# Binder swaps against a YhcH/YjgK/YiaL family protein

The target is a YhcH/YjgK/YiaL family protein from Erysipelotrichaceae.

Target sequence: MITGKLKDLNRYIGINKNLDIAIAYIQKEEWRNAPMGETPVAGQHVLLRRFDCKTVSSEEKPFEGHQVYGDIQLLVKGNEIVEYTDLLHTKALNEYQKEDDFQEYQGTALGSFLLEEDSFAICFPEDLHKPDITHVSTKVEKAVIKFMIEEGETYGLSGN

Starting minibinder: MTREEIREALENARSVEEMAEFVKKLAKELGSLEEAFELAEELVEFGSAVLLERARRQIQRELQ

All structures and effects on binding described here are computed, not measured in experiments.

## The binder's contacts along the target's Phe51 strand

Binder Leu63, in helix 4, rests against target Phe51. Would L63H tighten or loosen the grip on the target?

Prediction: Loosen it greatly, so the starting design remains the baseline. The variant has no reliable bound structure. Polar histidine may be a poor substitute for leucine against the phenyl ring.

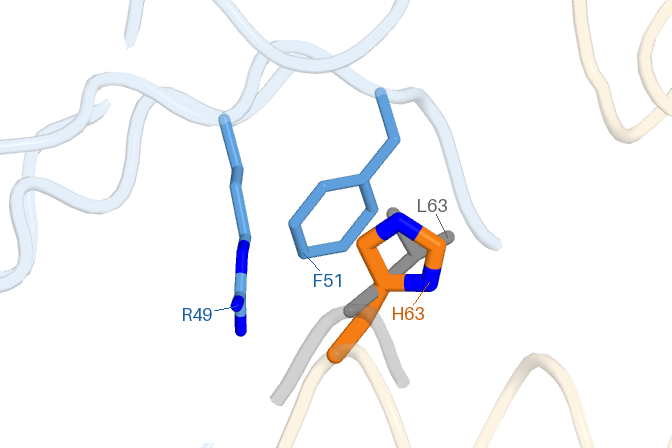
L63H laid onto the earlier design's pose, with the old side chain gray, the new one orange, and target Arg49 and Phe51 blue. Throughout, dashed lines are the polar contacts of just the one model drawn; some don't hold up in repeat predictions, and the text doesn't count them.

Binder Glu38, in helix 3, forms a salt bridge with target Lys54. Is there any binding benefit from E38R?

Prediction: None. It is a major liability and is dropped. The variant's placement is uncertain, but arginine would plausibly repel the lysine that glutamate attracts.

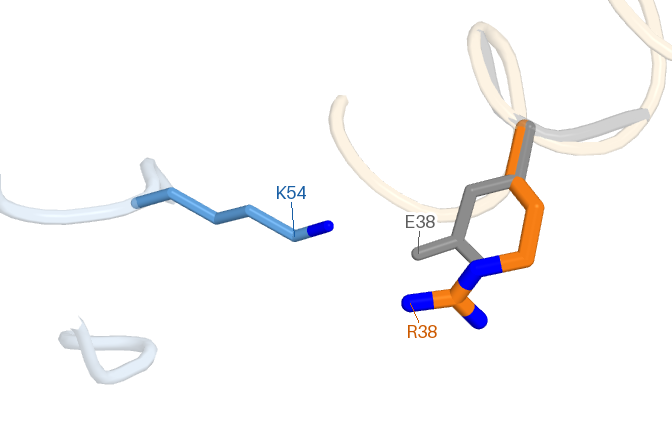
E38R laid onto the earlier design's pose, beside target Lys54.

The binder's loop residue Gly31 grazes target Met36, and its helix 3 residue Glu35 grazes target Lys139. Is G31Y/E35N a better binder than the baseline?

Prediction: No, a far poorer one, and it is discarded. No dependable binding mode emerges, and such faint contacts do not explain the loss. The loop may favor a small residue, or the negative charge may matter.

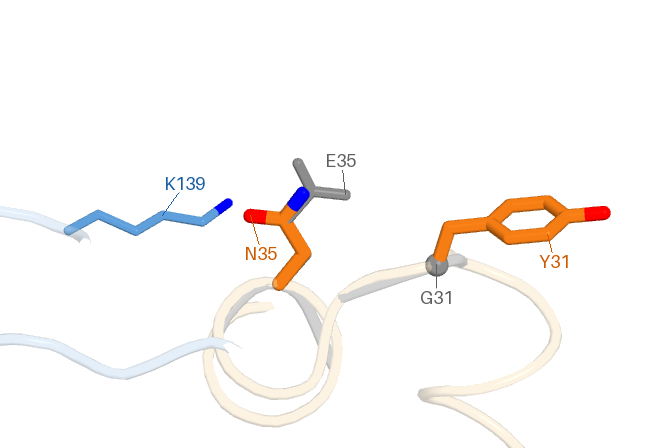
G31Y/E35N laid onto the earlier design's pose, with target Lys139.

Binder Lys28, in helix 2, just reaches target Met36, while binder Leu63 lies against target Phe51. Would K28A/L63F be preferred over the baseline for engaging the target?

Prediction: No, they bind about equally, and the baseline stays. Binder Ala28 still skims target Met36, and binder Phe63 meets target Gly37 as well as Phe51. Binder Ala27 gains contact with Met36, while binder Ser32 loses a hydrogen bond to target Lys139. Position 63 seems to accept a ring if it is nonpolar.

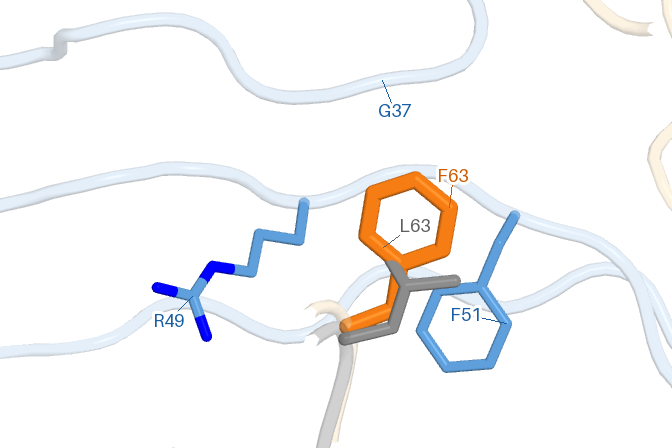
L63F with target Gly37, Arg49 and Phe51.

## Around the target's aspartates

In helix 4, binder Gln60 has no consistent partner. Binder Glu62 makes a backbone hydrogen bond with target Arg49 and sits near the similarly charged target Asp100. What would you expect from Q60H/E62R?

Prediction: Expect stronger binding, probably, and both swaps enter the baseline. Binder Arg62 keeps the backbone bond and lies against Asp100 in a salt bridge, while binder His60 brushes target Glu64 and Phe102. Turning repulsion into attraction is a plausible reason, though neither swap is tested alone.

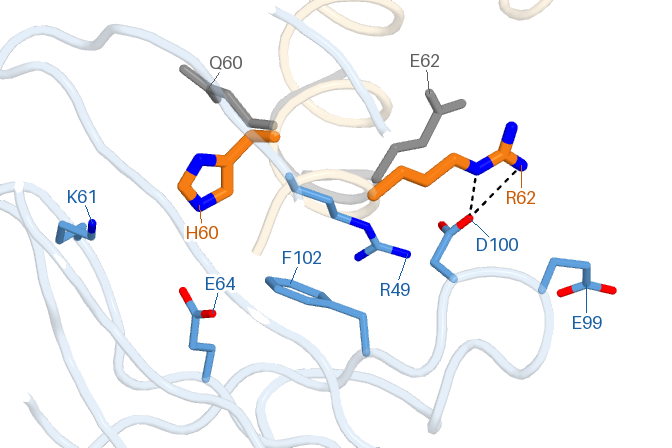
Q60H/E62R with target Arg49, Glu64, Asp100 and Phe102.

Binder Glu34, in helix 3, lies along target Asp52, Cys53 and Lys54, with a backbone hydrogen bond to Asp52. The binder's terminal Gln64 touches target Phe51 and Glu64, hydrogen-bonds to target Asp132, and makes backbone bonds with target His66 and Lys146. Would E34M/Q64R tighten or loosen the grip?

Prediction: Tighten it, and both swaps are carried forward. The backbone bonds persist. Binder Met34 nestles against target Cys53, Lys54 and Lys139, and binder Arg64 forms a salt bridge with Asp132, despite nearing the positive target Lys61. The gain could come from that bridge, from methionine covering the lysines' hydrocarbon stems, or from both.

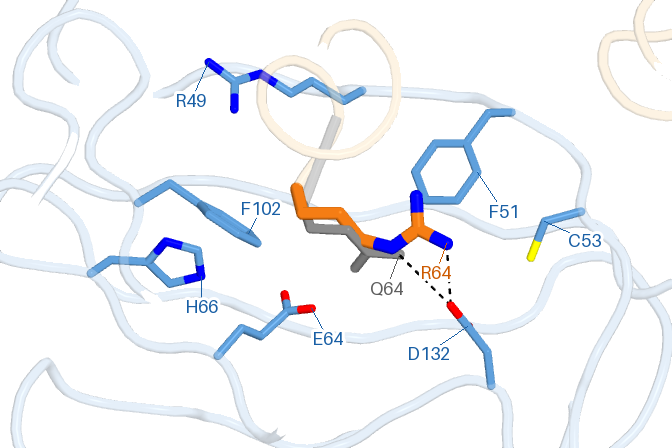
Q64R with target Phe51, Glu64, His66 and Asp132.

The binder's loop residue Ser32 hydrogen-bonds to target Asp52. Binder Arg61, in helix 4, lies against target Phe102 and forms a salt bridge with target Asp100. Is there any binding benefit from S32N/R61W?

Prediction: None. The pair is a severe liability and is not kept. The variant cannot be placed with confidence. Bulky tryptophan may fit poorly, or asparagine may disturb the loop.

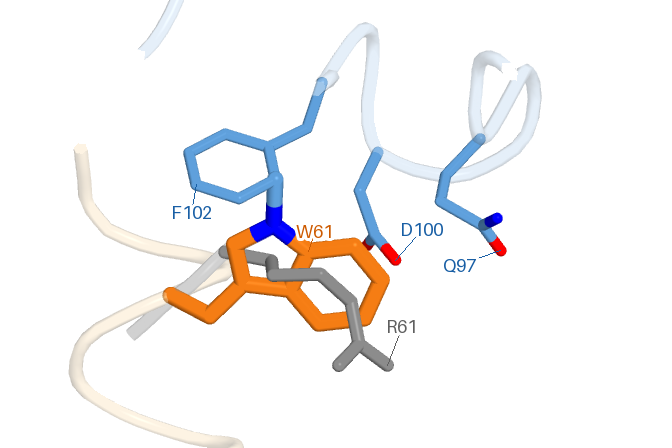
R61W with target Gln97, Asp100 and Phe102.

## The target's Met36 and Gly37 loop

Binder Lys24, in helix 2, makes no lasting contact with the target. Is the K24M variant a better binder than the baseline?

Prediction: Yes, a far better one, and it becomes the baseline. Binder Met24 settles against target Met36, as does binder Lys28. Farther off, binder Met34 adds packing with target Asp52 and binder Arg61 hydrogen-bonds to target Gln97, while binder Arg64 draws away from target Lys61 and Glu64. Replacing a charge with a flexible, nonpolar chain probably suits the greasy surface of Met36.

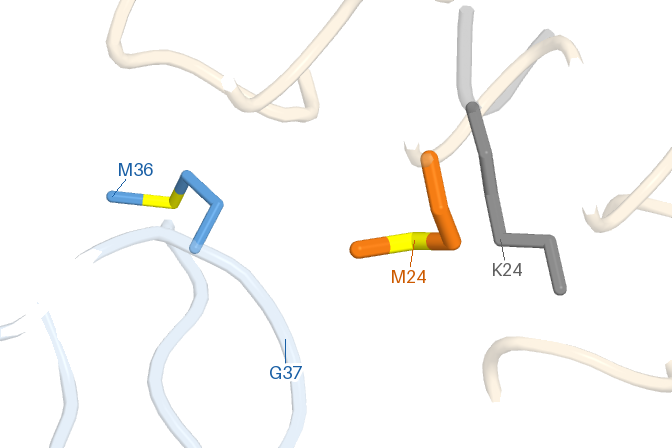
K24M with target Met36 and Gly37.

Binder Leu63 now contacts target Gly37, Arg49 and Phe51. Would L63E be preferred over the baseline?

Prediction: No, the baseline binds better and is retained. Of those partners, binder Glu63 keeps only Phe51. Despite the nearby arginine, this site appears to reward nonpolar packing over a negative charge.

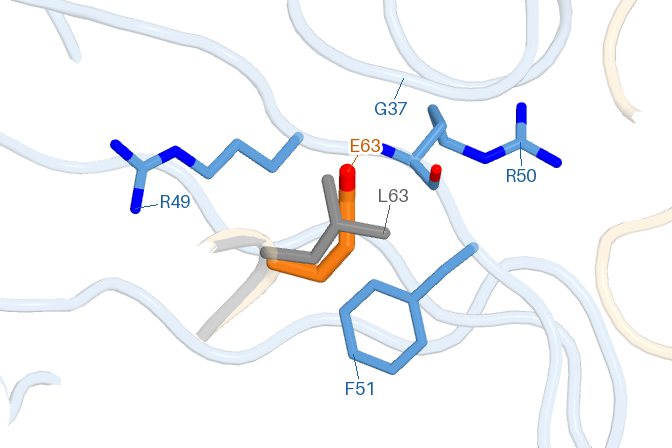
L63E with target Gly37, Arg49, Arg50 and Phe51.

## The binder's C-terminus

Binder Arg61 engages target Gln97, Asp100 and Phe102, while binder Arg64 engages target Phe51, His66, Asp132 and Lys146. What would you expect from R61K/R64P?

Prediction: Expect much weaker binding, likely, so both arginines stay. Binder Lys61 keeps its neighbors but lacks the Asp100 salt bridge. Binder Pro64 touches only target Glu64, losing the backbone bonds and the Asp132 bridge, and helix 2 loses some packing with target Met36. Proline's rigid ring may misalign the terminus, though the shorter lysine could share the blame.

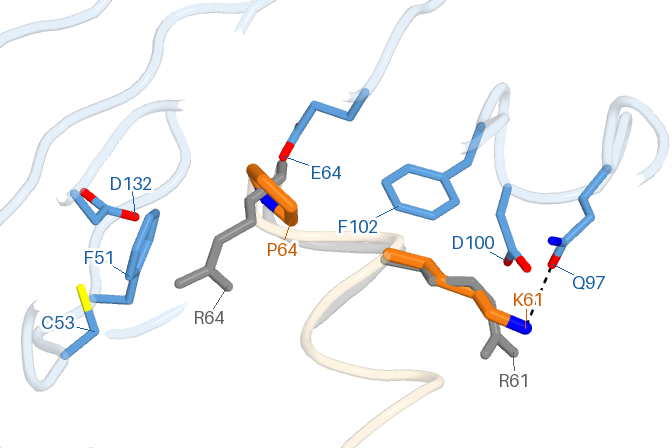
R61K/R64P with target Phe51, Glu64, Gln97, Asp100, Phe102 and Asp132.

Binder Lys28 leans on target Met36, and binder Arg64 pairs with target Asp132. Would K28M/R64K tighten or loosen the grip?

Prediction: Loosen it, and neither swap is kept. Both new residues preserve the old contacts, but binder Lys64 sits close to the positive target Lys61. Binder Met24 and Ala27 also lose their packing with Met36, and binder Leu63 leaves target Gly37. Crowding around Met36 or a less favorable charge position could be responsible.

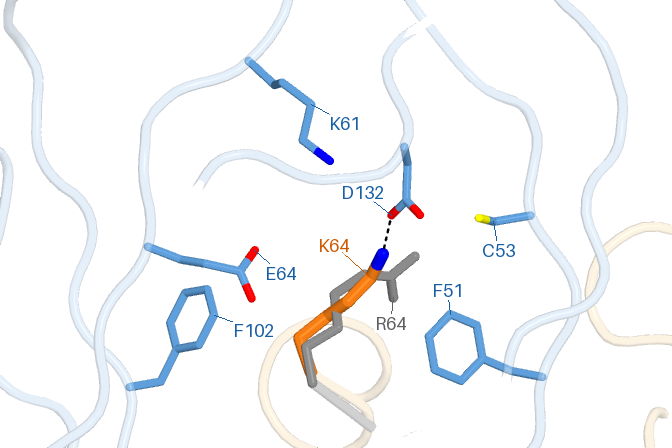
R64K with target Phe51, Lys61, Glu64 and Asp132.

## Across the binder's contact helices

Binder Ala27, in helix 2, touches target Met36. Binder Met34 lies against target Asp52, Cys53, Lys54 and Lys139. Is there any binding benefit from A27M/M34V?

Prediction: No real benefit or harm, so the baseline holds. Both positions keep their partners. Binder Glu38 gains a salt bridge with target Lys54, and binder His60 engages target Glu64 and Phe102. However, binder Met24 and Lys28 slip off Met36, and binder Arg61 loses its hydrogen bond to target Gln97. These changes may cancel out.

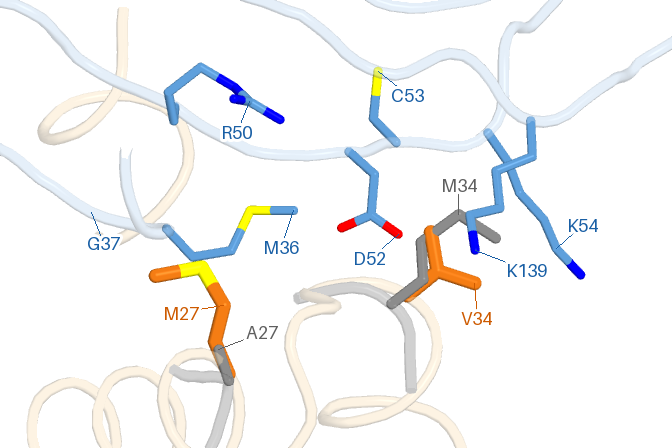
A27M/M34V with target Met36, Asp52, Cys53, Lys54 and Lys139.

Binder Gly31 skims target Met36, and binder Arg61 bonds with target Gln97 and Asp100 beside target Phe102. Is G31V/R61Y a better binder than the baseline?

Prediction: No, a poorer one, and it is set aside. Binder Val31 adds no contact. Binder Tyr61 packs against Asp100 and Phe102 and hydrogen-bonds to target Glu104, but gives up Gln97 and the salt bridge. Binder Arg62 also loses packing with Asp100. The ring may displace its neighbor, or valine may strain the loop.

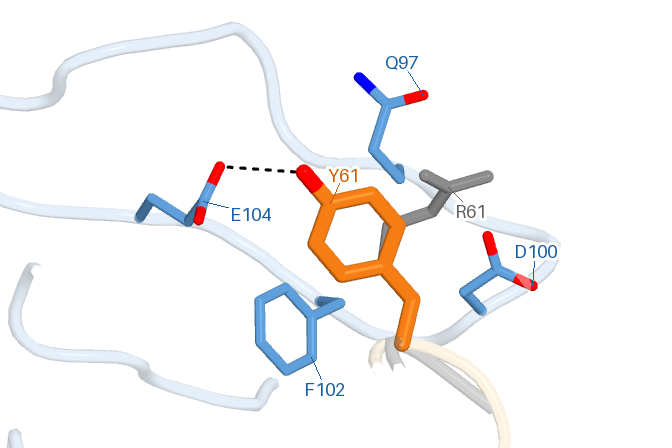
R61Y with target Gln97, Asp100, Phe102 and Glu104.

Binder Lys28 rests on target Met36, and binder Arg61 spans target Gln97, Asp100 and Phe102. Would K28Q/R61N be preferred over the baseline?

Prediction: No, neither binds appreciably better, and the baseline is unchanged. Binder Asn61 still touches Asp100 and Phe102, without the salt bridge or Gln97 contact. Binder Gln28 keeps its packing and adds a hydrogen bond to the Met36 backbone. Either that bond compensates, or the bridge at position 61 is dispensable.

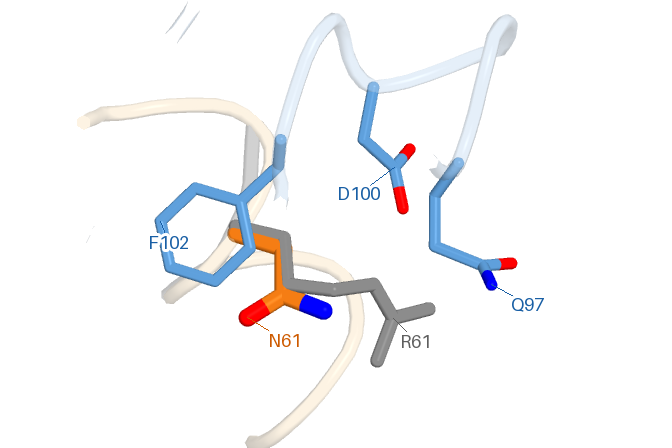
R61N with target Gln97, Asp100 and Phe102.

Binder Leu33, in helix 3, makes a backbone hydrogen bond with target Asp52, while binder Arg61 pairs with target Asp100. What would you expect from L33K/R61E?

Prediction: Expect far weaker binding, likely, and the pair is dropped. No trustworthy complex emerges. Glutamate could repel Asp100, and lysine could bring a charge into nonpolar surroundings.

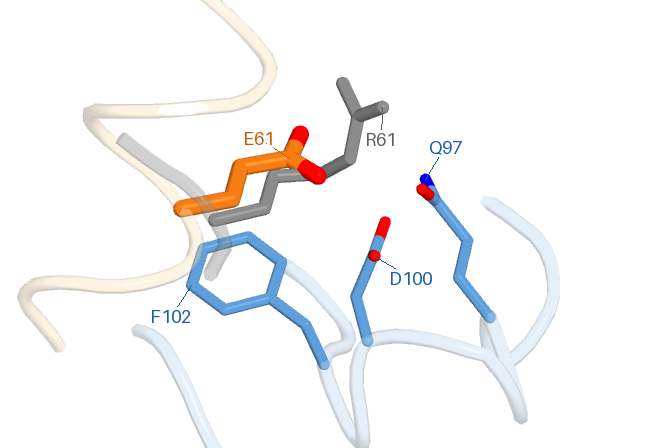
R61E laid onto the earlier design's pose, with target Gln97, Asp100 and Phe102.

Binder Met24 presses against target Met36, and binder Leu33 has its backbone bond with target Asp52. Would M24V/L33I tighten or loosen the grip?

Prediction: Neither, likely, so the baseline stands. Binder Val24 only brushes target Met36 and Gly37, while binder Ile33 keeps the backbone bond and reaches target Met36 and Phe51. Isoleucine may replace the lost packing, or being nonpolar may matter more than length at position 24.

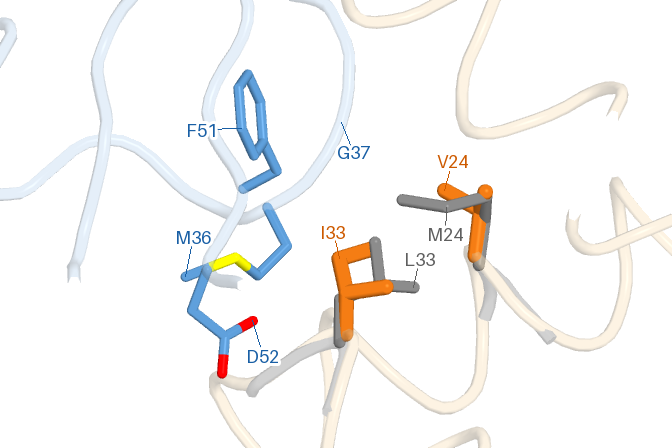
M24V/L33I with target Met36, Gly37, Phe51 and Asp52.

## The whole interface

The best design carries K24M/E34M/Q60H/E62R/Q64R. It is predicted to bind far better than the start, with a confidently modelled interface.

Final sequence: MTREEIREALENARSVEEMAEFVMKLAKELGSLMEAFELAEELVEFGSAVLLERARRQIHRRLR

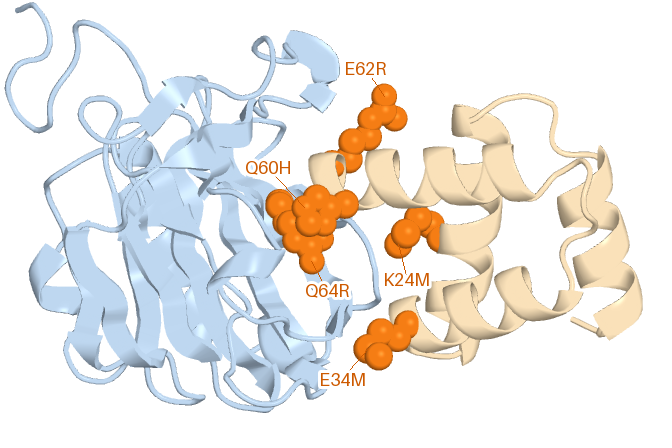
The final complex, with the target pale blue, the binder pale orange and side chains that differ from the start as orange spheres.

The predictions favor a binder that covers target Met36 using positions 24, 27 and 28. A nonpolar residue suits position 24, where methionine gives the only gain traced to a single swap. Binder Ser32 and the backbone at positions 33 and 34 hold target Asp52. Leucine or isoleucine appears acceptable at 33, and methionine or valine at 34.

At the binder's C-terminal end, the predictions favor a hydrophobic residue at 63 against target Phe51. They also favor designs with arginines at 62 and 64, facing target Asp100 and Asp132, with the terminal backbone bonded to target His66 and Lys146. Arginine suits binder position 61, though asparagine is tolerated alongside K28Q.

The clearest things to avoid in the binder are histidine or glutamate at 63 and arginine at 38, each predicted to weaken binding on its own. Aromatic or acidic residues at 61, proline or lysine at 64, lysine at 33 and larger loop residues at 31 or 32 also look unfavorable, but that evidence comes only from paired swaps.